Target, the molybdopterin synthase sulfur carrier subunit from Bacteroidota: MEIKYFGEIAEKTNKTNESISMEKQSLFELISYLENEYNILTKDIQIAVNHNLVSKDIDISFEDKDEVAILSPFAGG

Starting binder, a 120-residue nanobody: QVQLQESGGGLVQAGGSLRLSCAASGSISGFLRMDWDRQAPGKQRELVATIASDGDTYYADSVKGRFTISRDNAKNTVYLQMNSLKPEDTAVYYCNALEFTPDDDLVSYWGQGTQVTVSS

Co-folded model of the target and the binder:
Amino acid sequence: MEIKYFGEIAEKTNKTNESISMEKQSLFELISYLENEYNILTKDIQIAVNHNLVSKDIDISFEDKDEVAILSPFAGG
Amino acid sequence: QVQLQESGGGLVQAGGSLRLSCAASGSISGFLRMDWDRQAPGKQRELVATIASDGDTYYADSVKGRFTISRDNAKNTVYLQMNSLKPEDTAVYYCNALEFTPDDDLVSYWGQGTQVTVSS
Repeated sequence: MEIKYFGEIAEKTNKTNESISMEKQSLFELISYLENEYNILTKDIQIAVNHNLVSKDIDISFEDKDEVAILSPFAGG
Repeated sequence: QVQLQESGGGLVQAGGSLRLSCAASGSISGFLRMDWDRQAPGKQRELVATIASDGDTYYADSVKGRFTISRDNAKNTVYLQMNSLKPEDTAVYYCNALEFTPDDDLVSYWGQGTQVTVSS
């Protein structure tokens, strides 16, 4: 799956995008990946799937063609 | 490109109230989120309040309980109700909107700002 990083998140990851392979393509696995790889906490991000913000409290499965974006909730321009 | 125009600023005594408006030149229903930011002279711009497309809101600790962000999609307008104003709230207030382009880029739009001055 491909992940896009915006604003402060792109600075923390030192990249604008990343292709990753997970056994489960799910929101909770993505959240765990971000915490483990970059020390990015759930409270410090917003997550958009196909240009819509999603709840971080409900797990969802991703399709391979889903567009996933990680945003900072405090990122002004 | 969408244009944003703030209004409703002015001079008010401490303890008073103001309501800011941010009118968009197009539909706001497709924006990922809209923010109010503020900047006092010689200080960094700070986020004040956010309303996301799903209706969730966020407030800076310094304004929590005093300020309320809301939106009216039919009028393409976002509001900031400011109550119990303090001299520390004196700043230029900016409206900001965030949306995805068709090419999956994230873009933001900024208004020109409206001055809020709170006298003691």

The site takes in target strand residues K4, F6, Q46, A48, A69 and L71, and loop residues including H51 to S55, E67 and the tail from S72 to G77. Numbering is sequential along each chain, not by antibody convention. Every structure and every change in binding here is computed rather than measured. Each mutant is compared with its parent, the best design so far. The starting nanobody has no reliable modelled pose.

D104S, in CDR3, is a predicted gain for binding. A defined complex appears, in which the serine hydrogen-bonds to the target's H51 and E67, lies against K4 and forms a backbone hydrogen bond with it. A neutral hydroxyl probably suits the acidic E67 better than another carboxylate does. This mutant becomes the parent.

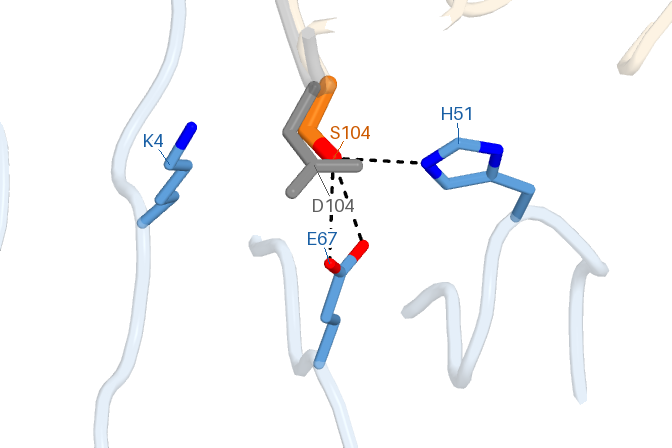
D104S beside target K4, H51 and E67, with the old side chain gray, the new one orange and target residues blue. Only one of the repeated predictions is pictured each time, with dashes for its possible hydrogen bonds; the discussion ignores those that don't recur across predictions.

D103L with S104I greatly weakens predicted binding, and no dependable pose remains. D103 only grazes target K4 in the parent, whereas S104 makes side-chain hydrogen bonds that isoleucine cannot. That loss is a likely cause, though the two mutations are not separated. The parent is kept.

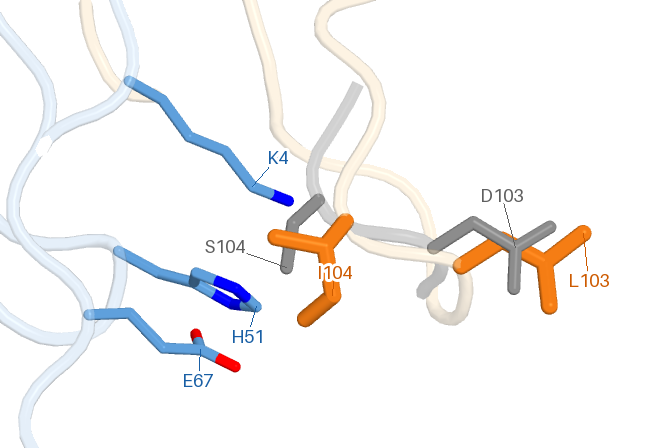
S104I and D103L with target K4, H51 and E67.

Predicted binding by the A52G, D56E mutant surpasses the parent's. Binder position 52 brushes target L53 before and after, and neither acid at 56 holds a steady contact, so these CDR2 residues explain little directly. The binder's D54 now rests on L53, perhaps because the loop settles differently. Both mutations carry forward.

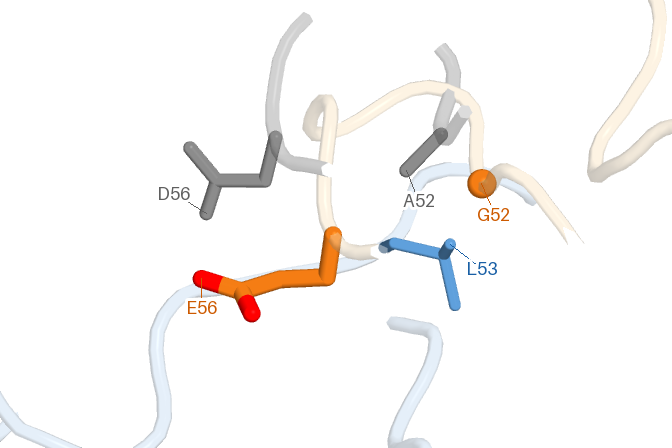
A52G and D56E with target L53.

After G52E, the modelled interface is plausibly less stable. The glutamate hydrogen-bonds to target Q46 and presses on L53, and binder R33 reaches the backbone of target P73. However, binder L32, D54 and D103 lose their packing on L71, packing on L53 and backbone bond to K4, respectively. The longer side chain seems to gain contacts at other residues' expense, so glycine stays.

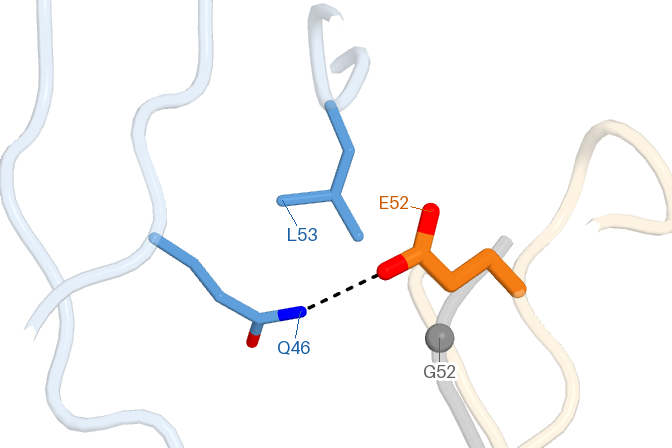
G52E with target Q46 and L53.

The predicted effect of G52M with F100N is strongly unfavorable, leaving no trustworthy pose. Methionine adds bulk where glycine just meets target L53. Asparagine replaces a CDR3 ring that covers the target's F6, A48, H51 and A69, a largely nonpolar patch ill suited to an amide. Either could be responsible, and neither is kept.

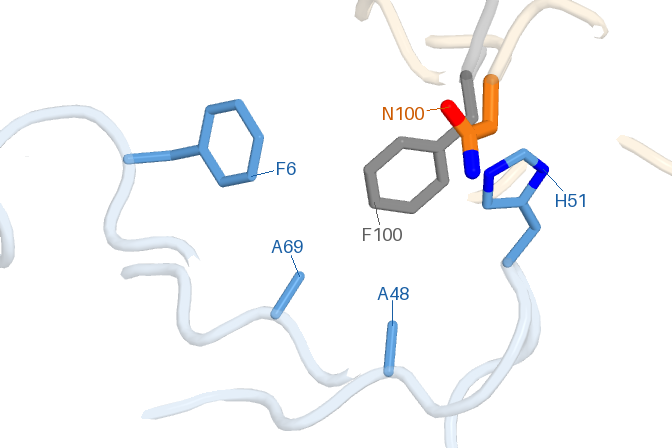
F100N, laid onto the parent's pose, with target F6, A48, H51 and A69.

E56S with S104D is a computed loss for binding. S56 makes only a glancing contact with target L53, where glutamate had no steady partner. D104 still lies against K4 and bonds to H51, but the hydrogen bond to E67 gives way to a close approach of like charges. Repulsion is the probable cost, and the parent stands.

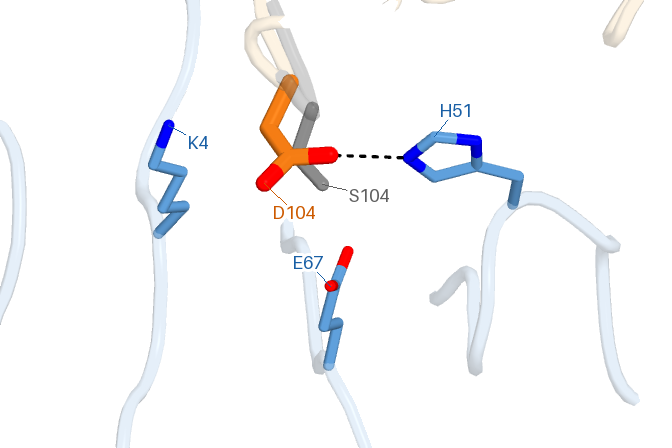
S104D with target K4, H51 and E67.

Together, T50N, D54N and Y58F improve predicted binding. T50 scarcely reaches target P73, but the amide of N50 hydrogen-bonds to both Q46 and the P73 backbone. F58 extends the old tyrosine's packing on P73 to F74, while N54 stays against L53. Binder S53 gains a bond to the target's L53 backbone, and D103 loses its bond to K4. All three mutations are retained, with no way to divide the credit.

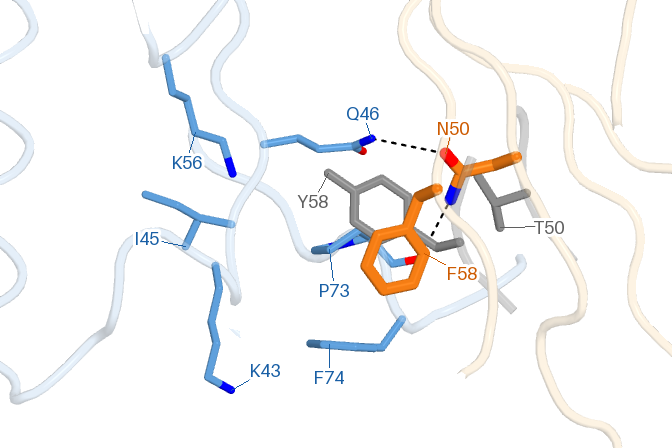
Y58F and T50N with target K43, I45, Q46, K56, P73 and F74.

The S53N mutant outdoes its parent in predicted binding. Serine bonds only to the backbone of target L53; asparagine keeps that link and adds the H51 backbone and N52. A longer side chain that both donates and accepts hydrogen bonds appears well matched to this loop. Binder D103 also recovers its backbone bond to K4. This is the new parent.

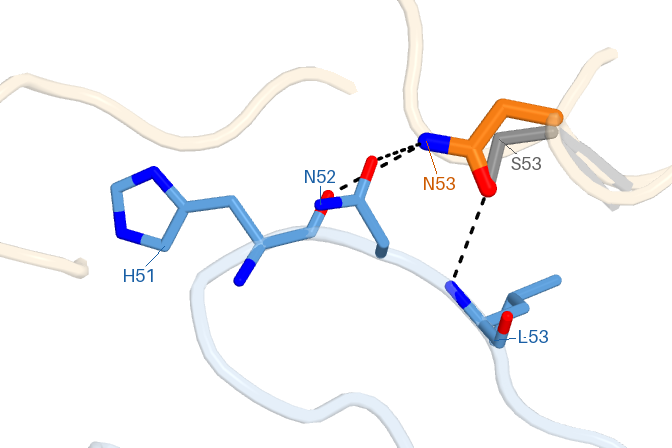
S53N with target H51, N52 and L53.

With S108N, the modelled interface is about as stable as before. This CDR3 position trades a faint contact with target G77 for one with G76. Binder R33 gains a hydrogen bond to the F74 backbone without evident benefit, and the parent is unchanged.

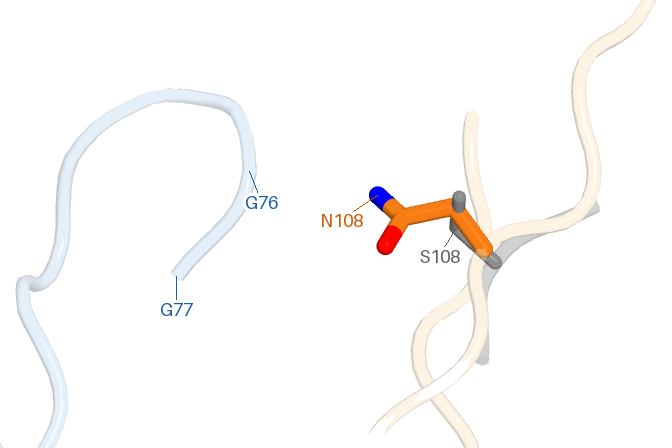
S108N with target G76 and G77.

N54D with L98Q has an unfavorable predicted effect. D54 still sits on target L53, and Q98 settles on A75 where leucine skimmed L71 and G77. Binder R33, D37 and L47 gain packing on L71, F74 and P73, respectively. But binder L32 leaves L71, and binder N53 loses its bonds to the H51 backbone and N52, which may outweigh the gains. Both mutations are dropped.

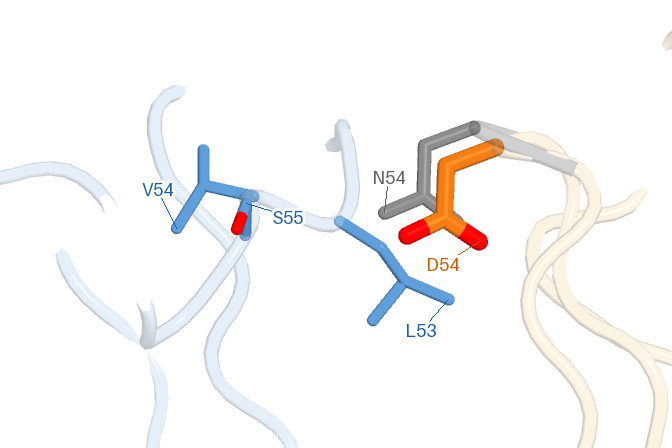
N54D with target L53, V54 and S55.

E99V with S108N is a predicted gain for binding. As with S108N alone, N108 brushes target G76 and binder R33 bonds to the F74 backbone. Since that single mutation makes no clear difference in the same parent, the gain points to E99V, alone or in combination. Neither glutamate nor valine at 99 touches the target steadily, so the contacts do not say why. The pair carries forward.

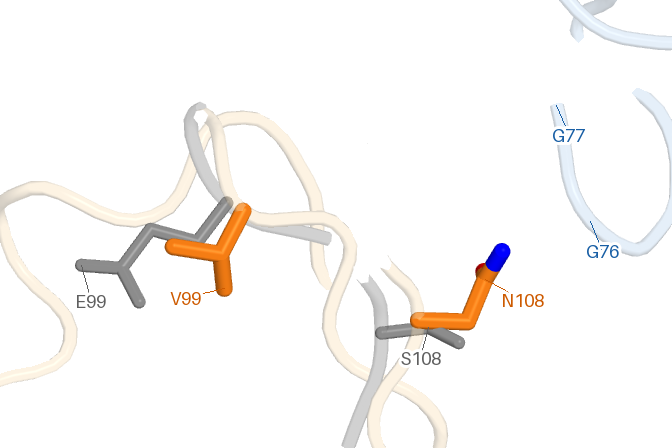
S108N and E99V with target G76 and G77.

D105S with L106I has no appreciable effect on predicted binding. Position 105 remains at the edge of target F6, and isoleucine packs on that ring as the similarly sized leucine does. Binder L32 slips off target N52 at no apparent cost. The parent is retained.

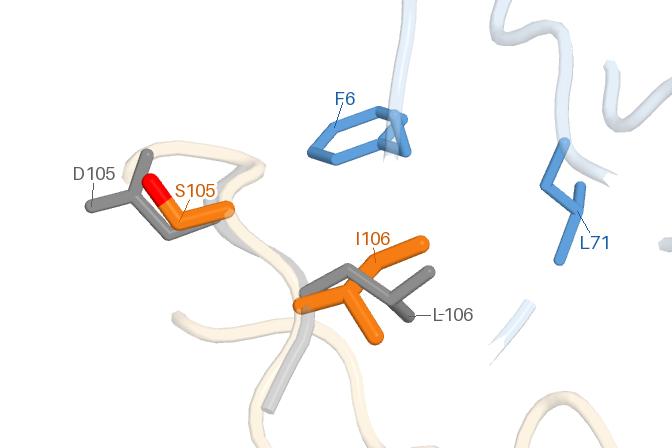
L106I and D105S with target F6 and L71.

Predicted binding by the F100V, S104D mutant trails the parent's. Valine reaches only target H51, giving up the phenylalanine's packing on F6, A48 and A69. D104 keeps the H51 bond but again sets a negative charge beside E67, and binder L32 loses L71. Both mutations plausibly contribute, and neither is adopted.

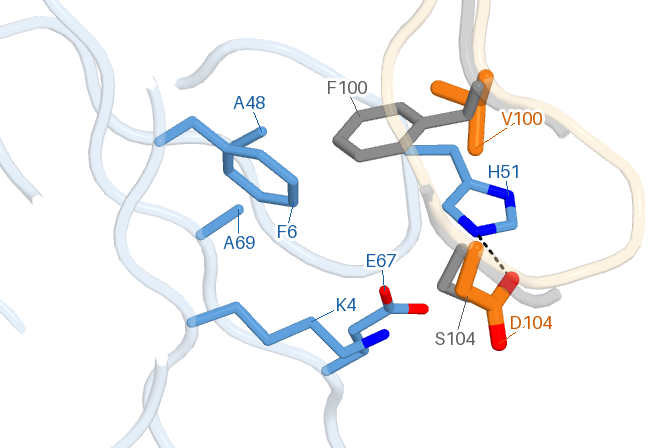
S104D and F100V with target K4, F6, A48, H51, E67 and A69.

After L106Y, the modelled interface is much less stable. Leucine packs on target F6 alone, while tyrosine also reaches H51, A69 and L71, and the pose shifts. Binder L32 moves from L71 to A48, W110 meets A75, and N50 loses its bonds to Q46 and the P73 backbone. The large ring apparently fits only by displacing the nanobody, so leucine stays.

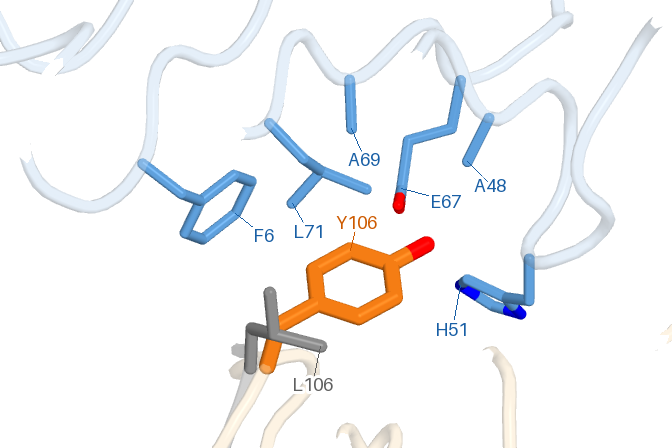
L106Y with target F6, A48, H51, E67, A69 and L71.

The computed effect of R33H with N54A is severely unfavorable, and no reliable pose survives. In the parent, R33 of CDR1 lies on target P73 and hydrogen-bonds to Q46 and the backbones of S72 and F74, a span probably beyond histidine. N54 packs on target L53 and bonds to its backbone, and alanine has no polar side chain to offer. The losses cannot be apportioned, and the parent stands.

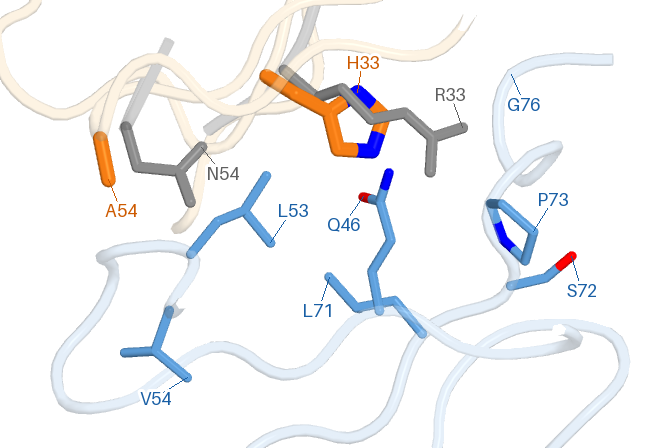
R33H and N54A with target Q46, L53, V54, L71, S72, P73 and G76.

F58L with F100M is a non-event for predicted binding. L58 merely grazes target P73 and lets go of F74, while M100 keeps F6 and H51 but not A48 or A69. Binder R33 also loses its F74 bond. New packing by binder L32 on A48, R33 on L53 and L98 on G76 may compensate. The parent is kept.

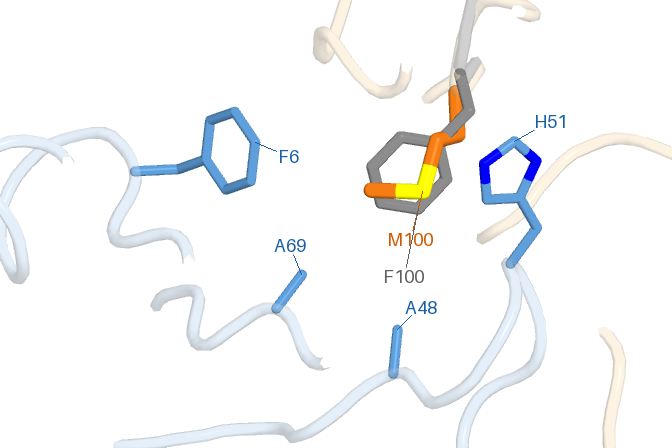
F100M with target F6, A48, H51 and A69.

The best design overall carries T50N, A52G, S53N, D54N, D56E, Y58F, E99V, D104S and S108N. It has a confidently modelled interface and is predicted to bind far better than the start.

Final sequence: QVQLQESGGGLVQAGGSLRLSCAASGSISGFLRMDWDRQAPGKQRELVANIGNNGETFYADSVKGRFTISRDNAKNTVYLQMNSLKPEDTAVYYCNALVFTPDSDLVNYWGQGTQVTVSS

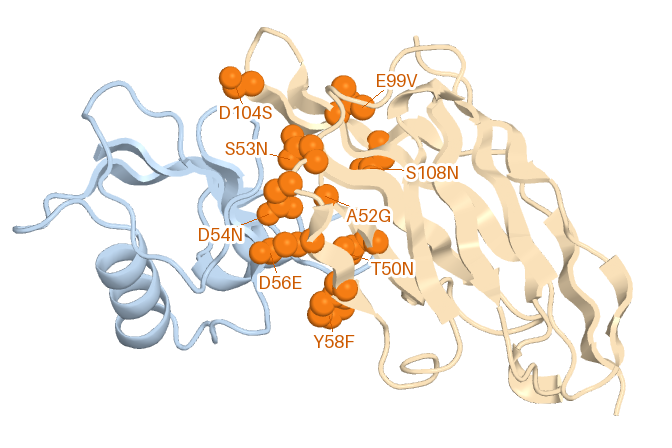
The final complex, with the target pale blue, the binder pale orange and side chains that differ from the start as orange spheres.

For this target, the predictions favor hydrogen bonds to exposed loop backbone, combined with nonpolar packing of the right size. Binder R33 and N50 engage Q46 and the backbone from S72 to F74, while asparagines at binder positions 53 and 54 hold the target's H51 to L53 loop, and E56 bonds to S55. A small neutral hydroxyl at 104 serves H51 and E67. The patch around target F6 takes a large nonpolar residue at binder position 100, phenylalanine or possibly methionine, and leucine or isoleucine at 106. Binder L32 covers N52, L53 and L71, and binder L47 and F58 meet F74.

The models argue against an acid at 104, tyrosine at 106 and long side chains at 52. Less certainly, because the mutations come in pairs, they disfavor a small or polar residue at 100 and shorter side chains at 33 and 54. An added contact appears most useful when it leaves the existing network in place.